# Designing an antibody against a WGR domain-containing protein

A phenylalanine sits in a loop of the target, a WGR domain-containing protein, offering an aromatic ring amid charged and polar neighbours. Our binder is an antibody Fv that covers this site.

Target sequence: MTSRMIGDFRVRCSVAQEDEQGYRVQIWTRRVGGTAPEKCWTVPGQAPFSSLHEAEQESRQLFQGINGVRFNGEPEFAHASA

Starting design: VH: QITLKESGPTLVKPTQTLTLTCTVSGFSVSDIAVNWIRQPPGKALEWLGVIEISGRKYYNAAFMSRLTITKDNSKNQVVLTMNNMDPVDTATYYCARLDVESTGNAFDYWGQGTLVTVSS VL: DIQMTQSPSSLSASVGDRVTITCKASQDVRNDFAWYQQKPGKAPKLLIYDATNRATGVPDRFSGSGYGTDFTFTISSLQPEDIATYFCQQYYDVPLTFGQGTKLEIK

Predicted structure:
């Protein structure tokens, strides 16, 4: 799975299957410099996908759209204007 | 042996600029996030800011207009500069490492602290 | 800014007593929360991180619990060397903020 650095965090996205409810995109962030475990984040208000392909497509789009990470590791998503 | 040690002037006059240096031993400042925290006599700890491994900085908004944190990898030091000092800024100043090895972001190593008195 | 409110502000207890200190965050901080011990003239010492985990070398009489906004710190059997000020800290969001402290004394 592709990852990249934003600030002091390594960021990656993944797709997890939520039982019978479908697939959910997850964002994982870990502060570099040590061995602290990754933190898992979800997109607020995003419903699960019924298709793995759609979830993977969203995962790739979301990954490219992360333009910041807060001090606690919470991802920030791009919105209008910098 | 990991240590941090604060150094700089202990007496500063109002309106002057304070410069404090945190000297790090036992690891490289390029591998850690270093925070500055102060404690006015008999009062609560106040976080001032952090310089992260990447060089990204966060400052407490209450001090942001007069605060600068920089690091010098060649000297293994982190420097706090605080402009326009006032008697209310009298405090013990600490530098501390952000622990990323077992915690998530607590401060596991602190310097001994240096008292800075601001008076005429 | 996230405010951290500790209770009580001071406490007197006997050796062997169970001591409990609470801390309330003004916003949800999940488990991004720590407890520190500070003895007079010394830098703070980390005791509990991520709300419940003891830092290395911290005796097992010290424990923490809580998640979100309400946190509790406990000393199961108070020892004479535990005389100190204890304070909480959140590290969920900047500025990082600390409680005002609880001064613990032995009767």
């Amino acid at each position: 799975m592709t990852s990249r650095m934003i600030g002091d965090f390594r960021v990656r996205c993944s797709v997890a299957q939520e039982d019978e409810q479908g697939y959910r995109v997850q964002i994982w962030t870990r502060r570099v410099g040590g061995t602290a475990p990754e933190k898992c984040w979800t997109v607020p208000g995003q419903a699960p996908f019924s298709s793995l392909h759609e979830a993977e497509q969203e995962s790739r789009q979301l990954f490219q759209g992360i333009n910041g990470v807060r001090f606690n590791g919470e991802p920030e998503f791009a919105h209008a204007s910098a | 042996q990991i240590t941090l040690k604060e150094s700089g002037p202990t007496l500063v006059k109002p309106t002057q600029t304070l410069t404090l240096t945190c000297t790090v031993s036992g690891f490289s400042v390029s591998d850690i996030a270093v925070n500055w925290i102060r404690q006015p006599p008999g009062k609560a700890l106040e976080w001032l800011g952090v310089i992260e491994i990447s060089g990204r900085k966060y400052y407490n908004a209450a001090f942001m207009s007069r605060l600068t944190i920089t690091k010098d990898n060649s000297k293994n030091q982190v420097v706090l500069t605080m402009n326009n000092m006032d008697p209310v800024d009298t405090a013990t100043y600490y530098c501390a490492r952000l622990d990323v090895e077992s915690t998530g972001n607590a401060f596991d190593y602190w310097g001994q602290g240096t008292l800075v008195t601001v008076s005429s | 800014d996230i405010q951290m409110t500790q209770s009580p502000s001071s406490l007197s207890a006997s050796v062997g007593d169970r001591v409990t200190i609470t801390c309330k965050a003004s916003q949800d901080v999940r488990n991004d929360f720590a407890w520190y011990q500070q003895k007079p003239g010394k830098a703070p010492k980390l005791l509990i991180y991520d709300a419940t985990n003891r830092a290395t070398g911290v005796p097992d009489r010290f424990s923490g619990s809580g998640y979100g906004t309400d946190f509790t710190f406990t000393i199961s059997s108070l020892q004479p060397e535990d005389i100190a000020t204890y304070f909480c800290q959140q590290y969920y969001d900047v500025p990082l903020t600390f409680g005002q402290g609880t001064k613990l004394e032995i009767k």

Every structure and binding outcome here is a computational prediction, not a measurement. H: and L: mark the binder's heavy and light chains, each numbered sequentially rather than by an antibody scheme. Target residues have no prefix, so that phenylalanine is Phe71. Each mutant is made from the template, the best design so far, which only a predicted improvement replaces.

## H:isoleucine 53 to tyrosine, L:aspartate 32 to tyrosine

In CDR-H2, H:Ile53 rests against Asp8 and Val32, while L:Asp32 in CDR-L1 forms a salt bridge with Lys39. After these mutations, does predicted binding go down?

Result: Yes, sharply. No reliable pose emerges. Tyrosine cannot keep the salt bridge and may be too bulky beside Val32, so either mutation could be responsible.

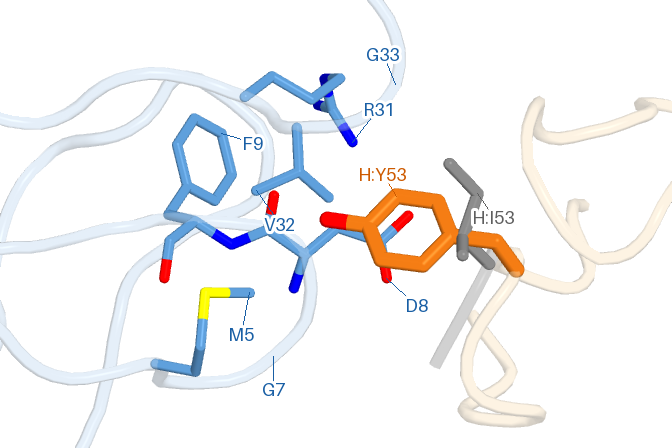
H:isoleucine 53 (old side chain gray) to tyrosine (new one orange), laid onto the template's pose near target residues Asp8, Arg31 and Val32 (blue). These views use one predicted model apiece and draw its polar contacts as dashes; some don't hold up in repeat predictions, and the text doesn't count them.

## H:glutamate 52 to phenylalanine, H:arginine 56 to lysine, H:valine 100 to proline, L:tyrosine 92 to asparagine

H:Glu52 pairs with Arg31 but lies near the like-charged Asp8. H:Arg56 touches Gly7 and Val69, H:Val100 in CDR-H3 makes backbone hydrogen bonds with Thr35 and Ala36, and L:Tyr92 in CDR-L3 bonds to Asn72. Does this set reduce affinity?

Result: No, predicted affinity increases, and this becomes the template. The pose shifts: H:Phe52 lies against Arg31 and Phe71, H:Lys56 meets Asp8, H:Pro100 meets Ala36, and L:Asn92 hydrogen-bonds to Arg70. Relieving charge repulsion may help, though no mutation can be credited alone.

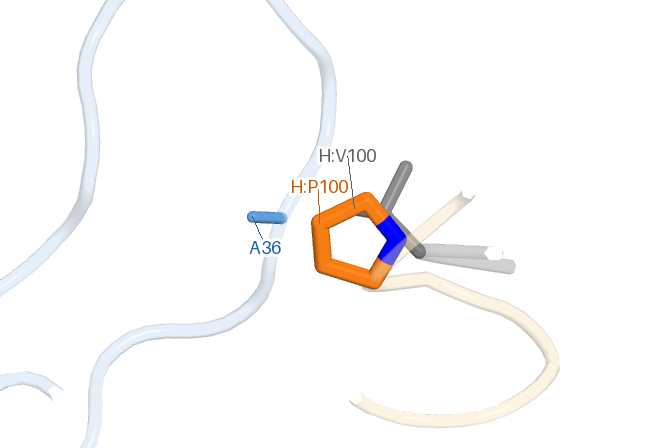
H:valine 100 to proline beside Ala36, with the old binder laid onto the new pose.

## H:valine 50 to leucine, H:tyrosine 58 to serine, L:tyrosine 91 to methionine, L:asparagine 92 to glutamine

H:Tyr58 leans on Phe71 and hydrogen-bonds to Asp8 and Arg31. H:Val50 and L:Tyr91 graze Phe71, and L:Asn92 bonds to Arg70. Would you regret ordering this mutant?

Result: Probably; predicted binding gets much worse. L:Met91 meets Phe71 and L:Gln92 bonds to Glu74, but H:Ser58 makes no lasting contact and H:Phe52 leaves Phe71. Lost aromatic packing plausibly outweighs the gains.

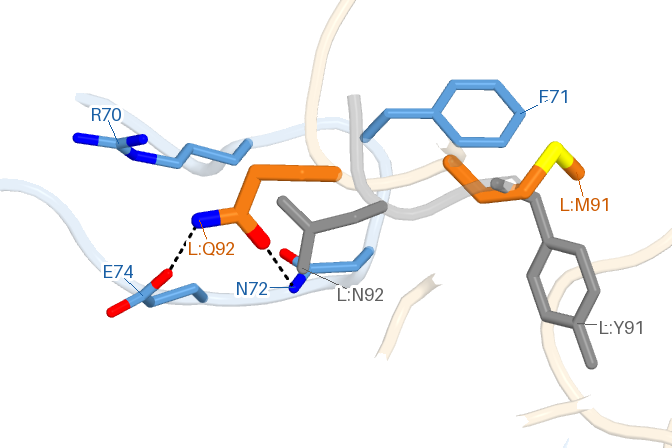
L:asparagine 92 to glutamine and L:tyrosine 91 to methionine, near Arg70, Phe71, Asn72 and Glu74.

## H:valine 50 to leucine, H:phenylalanine 52 to arginine, H:lysine 56 to valine, L:arginine 30 to lysine

H:Val50 skims Phe71, H:Phe52 contacts Arg31 and Phe71, H:Lys56 meets Asp8, and L:Arg30 reaches Trp41 and Glu74. Is this mutant a stronger or weaker binder than the template?

Result: Far weaker in prediction, with no trustworthy pose. One possible cause is repulsion between H:Arg52 and Arg31.

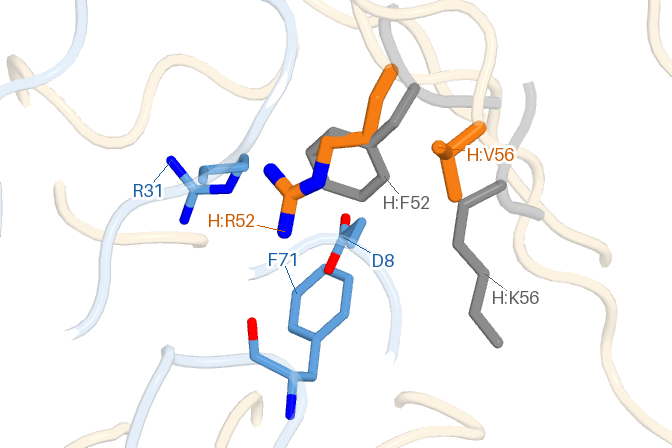
H:phenylalanine 52 to arginine and H:lysine 56 to valine, near Asp8, Arg31 and Phe71.

## H:threonine 103 to asparagine

H:Thr103 in CDR-H3 has no consistent target contact. Would you rate this mutation positive, negative or null for affinity?

Result: Negative, the prediction suggests. H:Asn103 finds no partner either, and H:Tyr58 loses its hydrogen bonds to Asp8 and Arg31, hinting at an indirect effect.

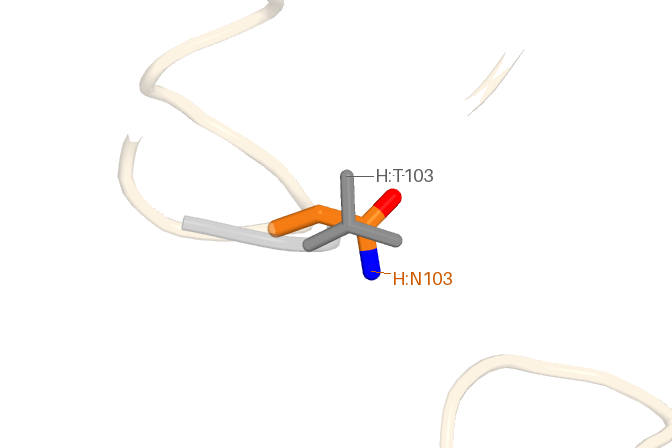
H:threonine 103 to asparagine, with no target residue close enough to draw.

## H:threonine 103 to asparagine, L:asparagine 31 to aspartate, L:tyrosine 91 to glycine

Neither H:Thr103 nor L:Asn31 steadily engages the target, and L:Tyr91 only brushes Phe71 and Asn72. Does predicted binding go down with this combination?

Result: No, it goes up, and all three mutations carry forward. H:Asn103 now hydrogen-bonds to the Pro37 backbone and, through its own backbone, to Lys39. Since it scores worse alone, its benefit apparently depends on the light-chain changes; perhaps glycine gives CDR-H3 room to settle.

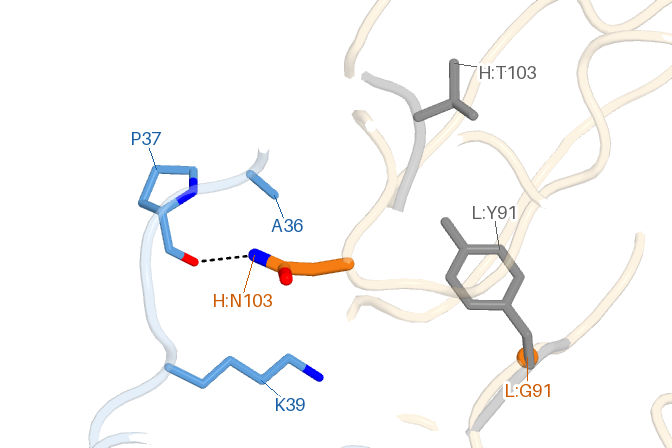
H:threonine 103 to asparagine and L:tyrosine 91 to glycine near Ala36, Pro37 and Lys39, with the old binder laid onto the new pose.

## H:serine 54 to tyrosine, L:aspartate 32 to arginine, L:leucine 96 to phenylalanine

H:Ser54 hydrogen-bonds to Gly7 and Asp8, L:Asp32 pairs with Lys39, and L:Leu96 presses against Phe71. Do these mutations reduce affinity?

Result: Yes, predicted affinity falls steeply, leaving the pose uncertain. Arginine probably repels Lys39, and the two rings may crowd their neighbours.

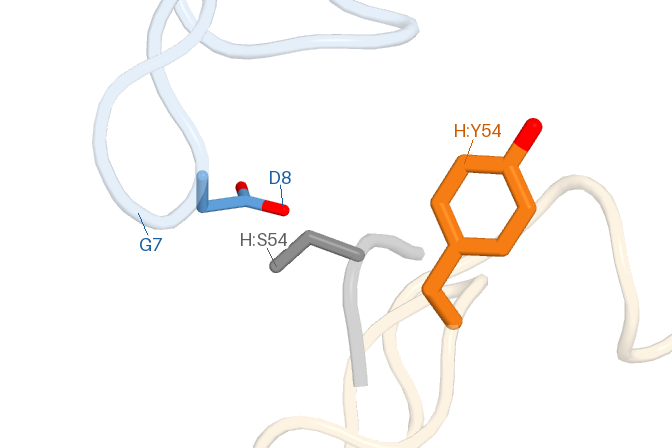
H:serine 54 to tyrosine, laid onto the template's pose beside Gly7 and Asp8.

## H:proline 100 to serine

H:Pro100 bonds backbone to backbone with Thr35 and Ala36. Is serine a choice you would regret?

Result: Not really; predicted binding is about unchanged, and the template keeps proline. The pose shifts and H:Ser100 rests against Thr35, suggesting that the proline ring is dispensable.

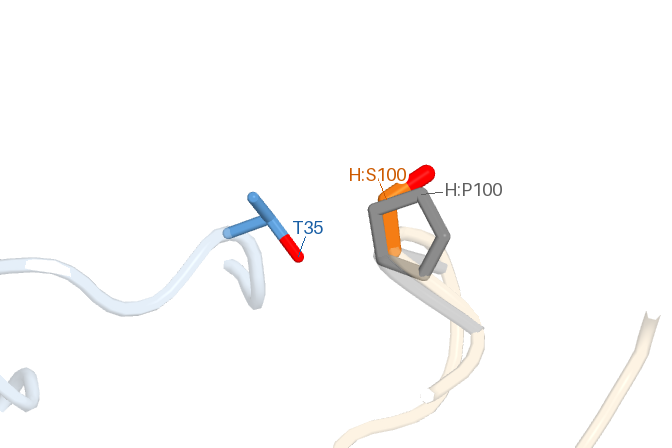
H:proline 100 to serine beside Thr35, with the old binder laid onto the new pose.

## H:asparagine 103 to tyrosine, L:asparagine 92 to serine

H:Asn103 holds Pro37 and Lys39, while L:Asn92 now only skims Phe71 and Asn72. Is binding stronger or weaker?

Result: Much weaker, as modelled, and no dependable pose appears. Tyrosine may not fit where the small amide does, though the serine could also contribute.

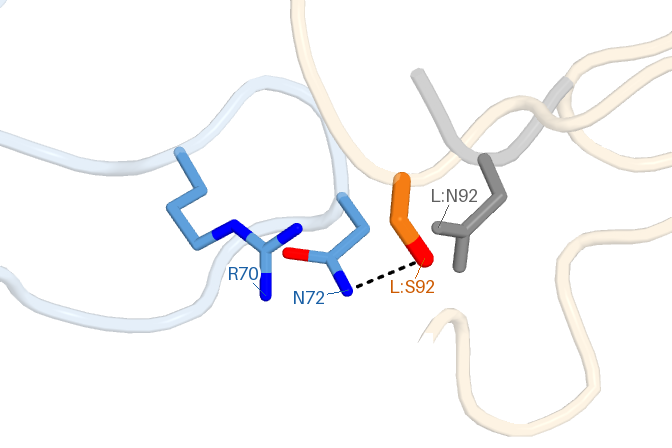
L:asparagine 92 to serine, near Arg70 and Asn72.

## H:proline 100 to tyrosine, H:glutamate 101 to leucine, L:arginine 30 to asparagine, L:asparagine 92 to leucine

H:Pro100 bonds to Thr35 and Ala36, which H:Glu101 grazes. L:Arg30 lies against Trp41, and L:Asn92 brushes Phe71 and Asn72. Is this set positive, negative or null for affinity?

Result: Strongly negative in prediction. Without a credible pose, crowding at Thr35 and lost Trp41 packing are only guesses.

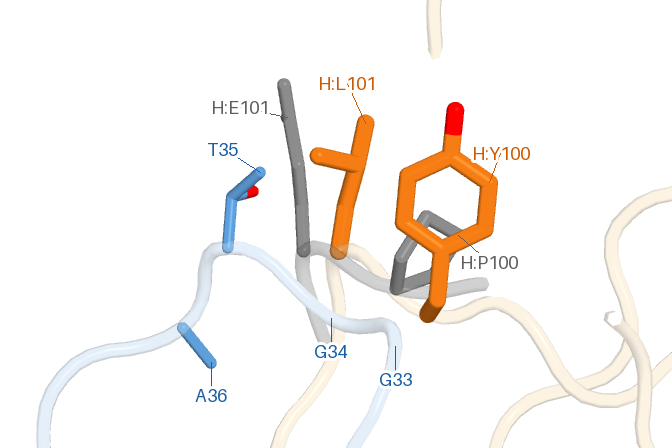
H:proline 100 to tyrosine and H:glutamate 101 to leucine, along Gly33 to Ala36.

## L:asparagine 92 to tyrosine

L:Asn92 sits at the fringe of Phe71 and Asn72. After this mutation, does predicted binding drop?

Result: No, it stays about level, and the template is unchanged. L:Tyr92 bonds to Asn72 through its backbone, which may explain why the side-chain swap matters little.

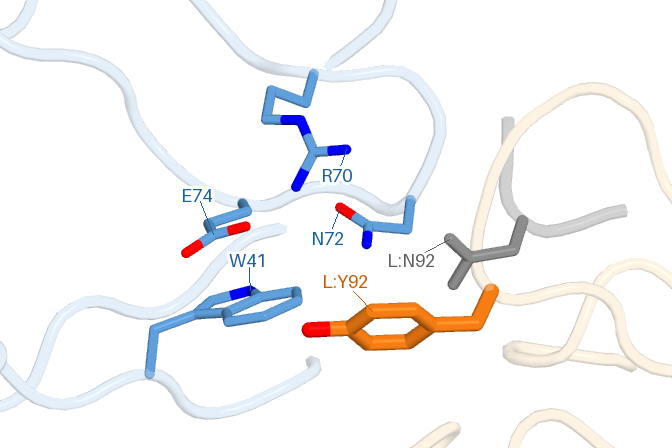
L:asparagine 92 to tyrosine, near Trp41, Arg70, Asn72 and Glu74.

## H:tyrosine 58 to arginine, L:glycine 91 to aspartate

H:Tyr58 rests on Phe71, which L:Gly91 scarcely reaches. Does this pair reduce affinity?

Result: Yes, computed affinity decreases greatly. H:Arg58 merely grazes Phe71, L:Asp91 grazes Asn72, and H:Phe52 leaves Arg31. Charged groups likely make poor neighbours for the target's hydrophobic ring.

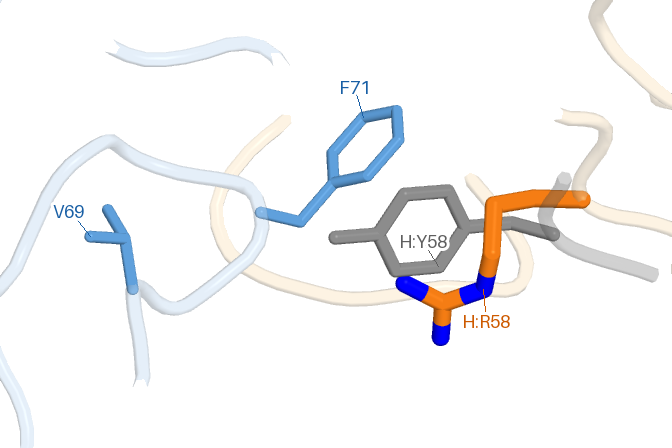
H:tyrosine 58 to arginine, near Val69 and Phe71.

## L:aspartate 32 to glutamine, L:glycine 91 to leucine

L:Asp32 makes the Lys39 salt bridge, and L:Gly91 lies just within reach of Phe71. Would you regret ordering this pair?

Result: Probably; binding is expected to worsen. L:Gln32 offers Lys39 only a neutral hydrogen bond, L:Leu91 adds little contact, and H:Pro100 loses its Thr35 bonds. Either lost charge or added bulk could be responsible.

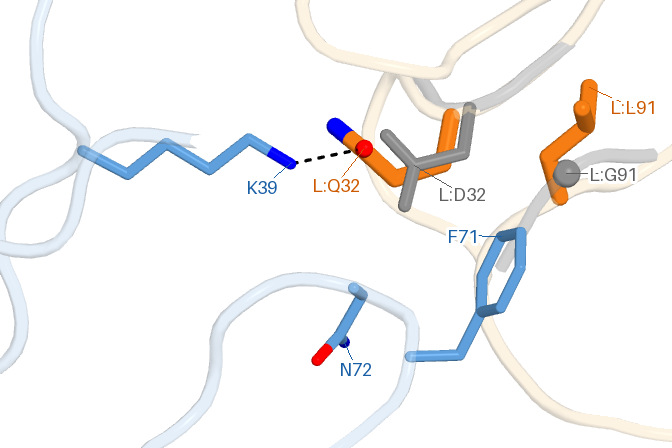
L:aspartate 32 to glutamine and L:glycine 91 to leucine, near Lys39, Phe71 and Asn72.

## H:isoleucine 32 to glutamine, L:valine 29 to isoleucine

Neither H:Ile32 in CDR-H1 nor L:Val29 in CDR-L1 keeps contact with the target. Is this mutant stronger or weaker than the template?

Result: Stronger in prediction, so both mutations carry forward. The H:Gln32 amide hydrogen-bonds to the Gly33 backbone, which an isoleucine side chain cannot do. That may explain the gain, although L:Ile29 could act indirectly.

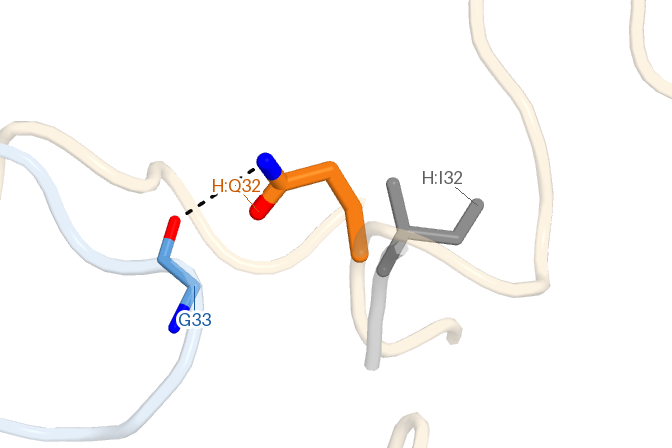
H:isoleucine 32 to glutamine, beside Gly33.

## H:tyrosine 58 to glutamate, H:serine 102 to aspartate

H:Tyr58 sits against Phe71, and H:Ser102 brushes Ala36. How would you rate the pair: positive, negative or null?

Result: Negative for predicted affinity. H:Glu58 loses steady contact, while H:Asp102 still only brushes Ala36. The missing ring beside Phe71 is again a plausible cause.

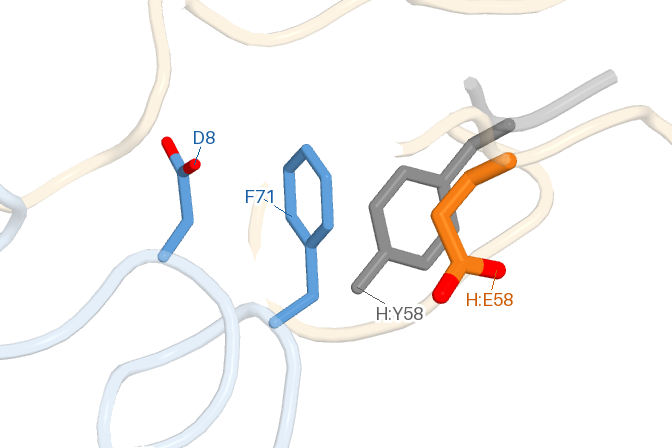
H:tyrosine 58 to glutamate, near Asp8 and Phe71.

## H:aspartate 99 to asparagine

H:Asp99 in CDR-H3 has no regular partner on the target. With its charge removed, does predicted binding go down?

Result: No, it goes up, and this becomes the template. H:Asn99 has no partner either. Elsewhere, hydrogen bonds form from H:Asn103 to Lys39, L:Arg30 to Cys40 and L:Asn92 to Asn72, while H:Gln32 releases Gly33. The effect seems indirect; local contacts do not explain it.

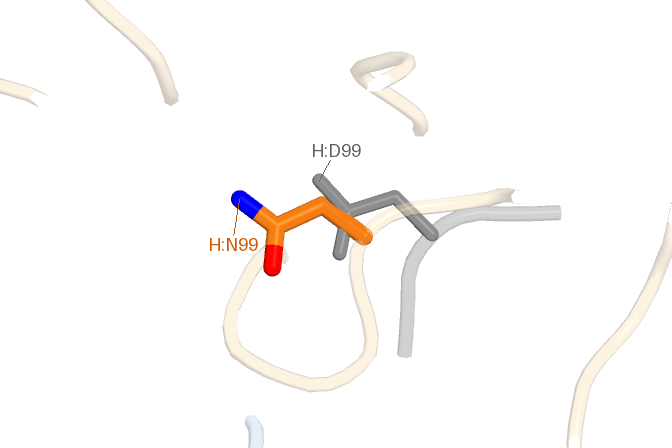
H:aspartate 99 to asparagine, with no target residue close enough to draw.

## H:lysine 56 to arginine, H:tyrosine 58 to phenylalanine, H:asparagine 103 to tryptophan, L:asparagine 92 to tyrosine

H:Lys56 grazes Asp8, H:Tyr58 contacts Phe71, H:Asn103 holds Pro37 and Lys39, and L:Asn92 bonds to Asn72. Does this set reduce affinity?

Result: Yes, predicted affinity drops heavily. H:Phe58 keeps Phe71, and H:Trp103 spreads across residues including Phe9, Thr29 and Ala36, but these mutations cost hydrogen bonds to Lys39 and Asn72. The bulky indole may disturb the fit despite touching more surface.

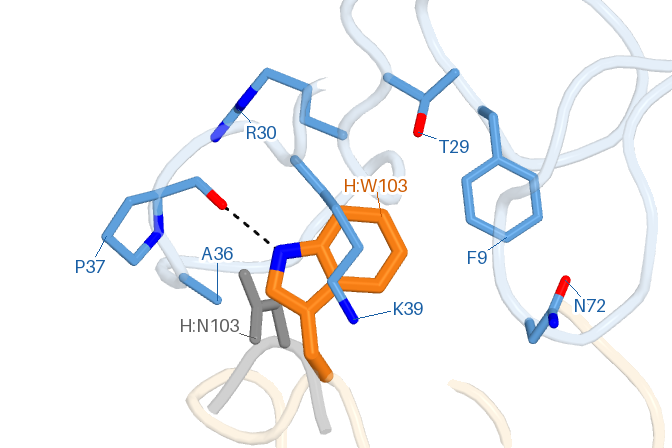
H:asparagine 103 to tryptophan, among Phe9, Thr29, Arg30, Ala36, Pro37 and Lys39.

## H:lysine 56 to arginine, H:proline 100 to valine, H:asparagine 103 to threonine, L:asparagine 92 to tyrosine

These mutations restore starting residues. At present H:Lys56 skims Asp8, while H:Pro100 bonds to Thr35 and Ala36, H:Asn103 to Pro37 and Lys39, and L:Asn92 to Asn72. Is the mutant stronger or weaker?

Result: Far weaker, as computed, with no convincing pose. The template may now depend on its asparagine hydrogen bonds, but the four effects cannot be separated.

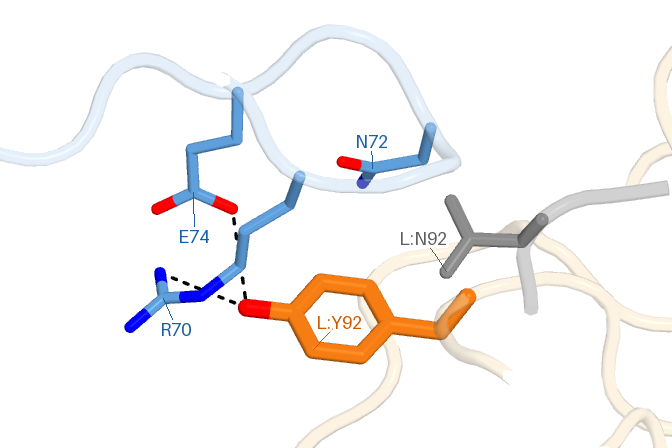
L:asparagine 92 to tyrosine, near Arg70, Asn72 and Glu74.

## What this target wants from a binder

The best design is the template that gains H:aspartate 99 to asparagine, and it is predicted to bind far better than the start.

Final design: VH: QITLKESGPTLVKPTQTLTLTCTVSGFSVSDQAVNWIRQPPGKALEWLGVIFISGKKYYNAAFMSRLTITKDNSKNQVVLTMNNMDPVDTATYYCARLNPESNGNAFDYWGQGTLVTVSS VL: DIQMTQSPSSLSASVGDRVTITCKASQDIRDDFAWYQQKPGKAPKLLIYDATNRATGVPDRFSGSGYGTDFTFTISSLQPEDIATYFCQQGNDVPLTFGQGTKLEIK

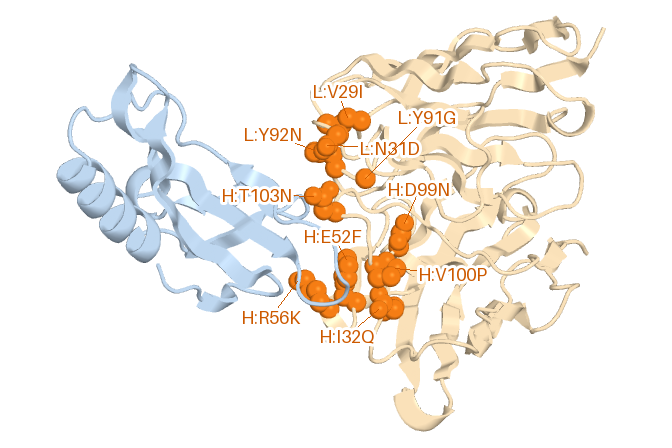
The final complex, with the target pale blue, the binder pale orange and side chains that differ from the start as orange spheres.

The predictions favor uncharged packing around Phe71, from aromatic H:Phe52 and H:Tyr58 together with L:Val94, L:Leu96 and H:Asn105. Around that core they favor complementary partners: acidic L:Asp32 and L:Asp93 for Lys39 and Arg70, long L:Arg30 for Trp41, hydrophobic H:Ile53 for Val32, and small, polar H:Ser54 for Asp8.

Along Thr35 to Lys39, they favor backbone hydrogen bonding with H:Pro100 and H:Asn103, the latter in the company of L:Gly91 and L:Asp31, and neutral H:Asn99 nearby. Serine for H:Pro100 and tyrosine for L:Asn92 are each tolerated where tried alone.

They disfavor charged replacements around Phe71, losing the acid facing Lys39, and large rings in place of H:Asn103, though these warnings come from combined mutations.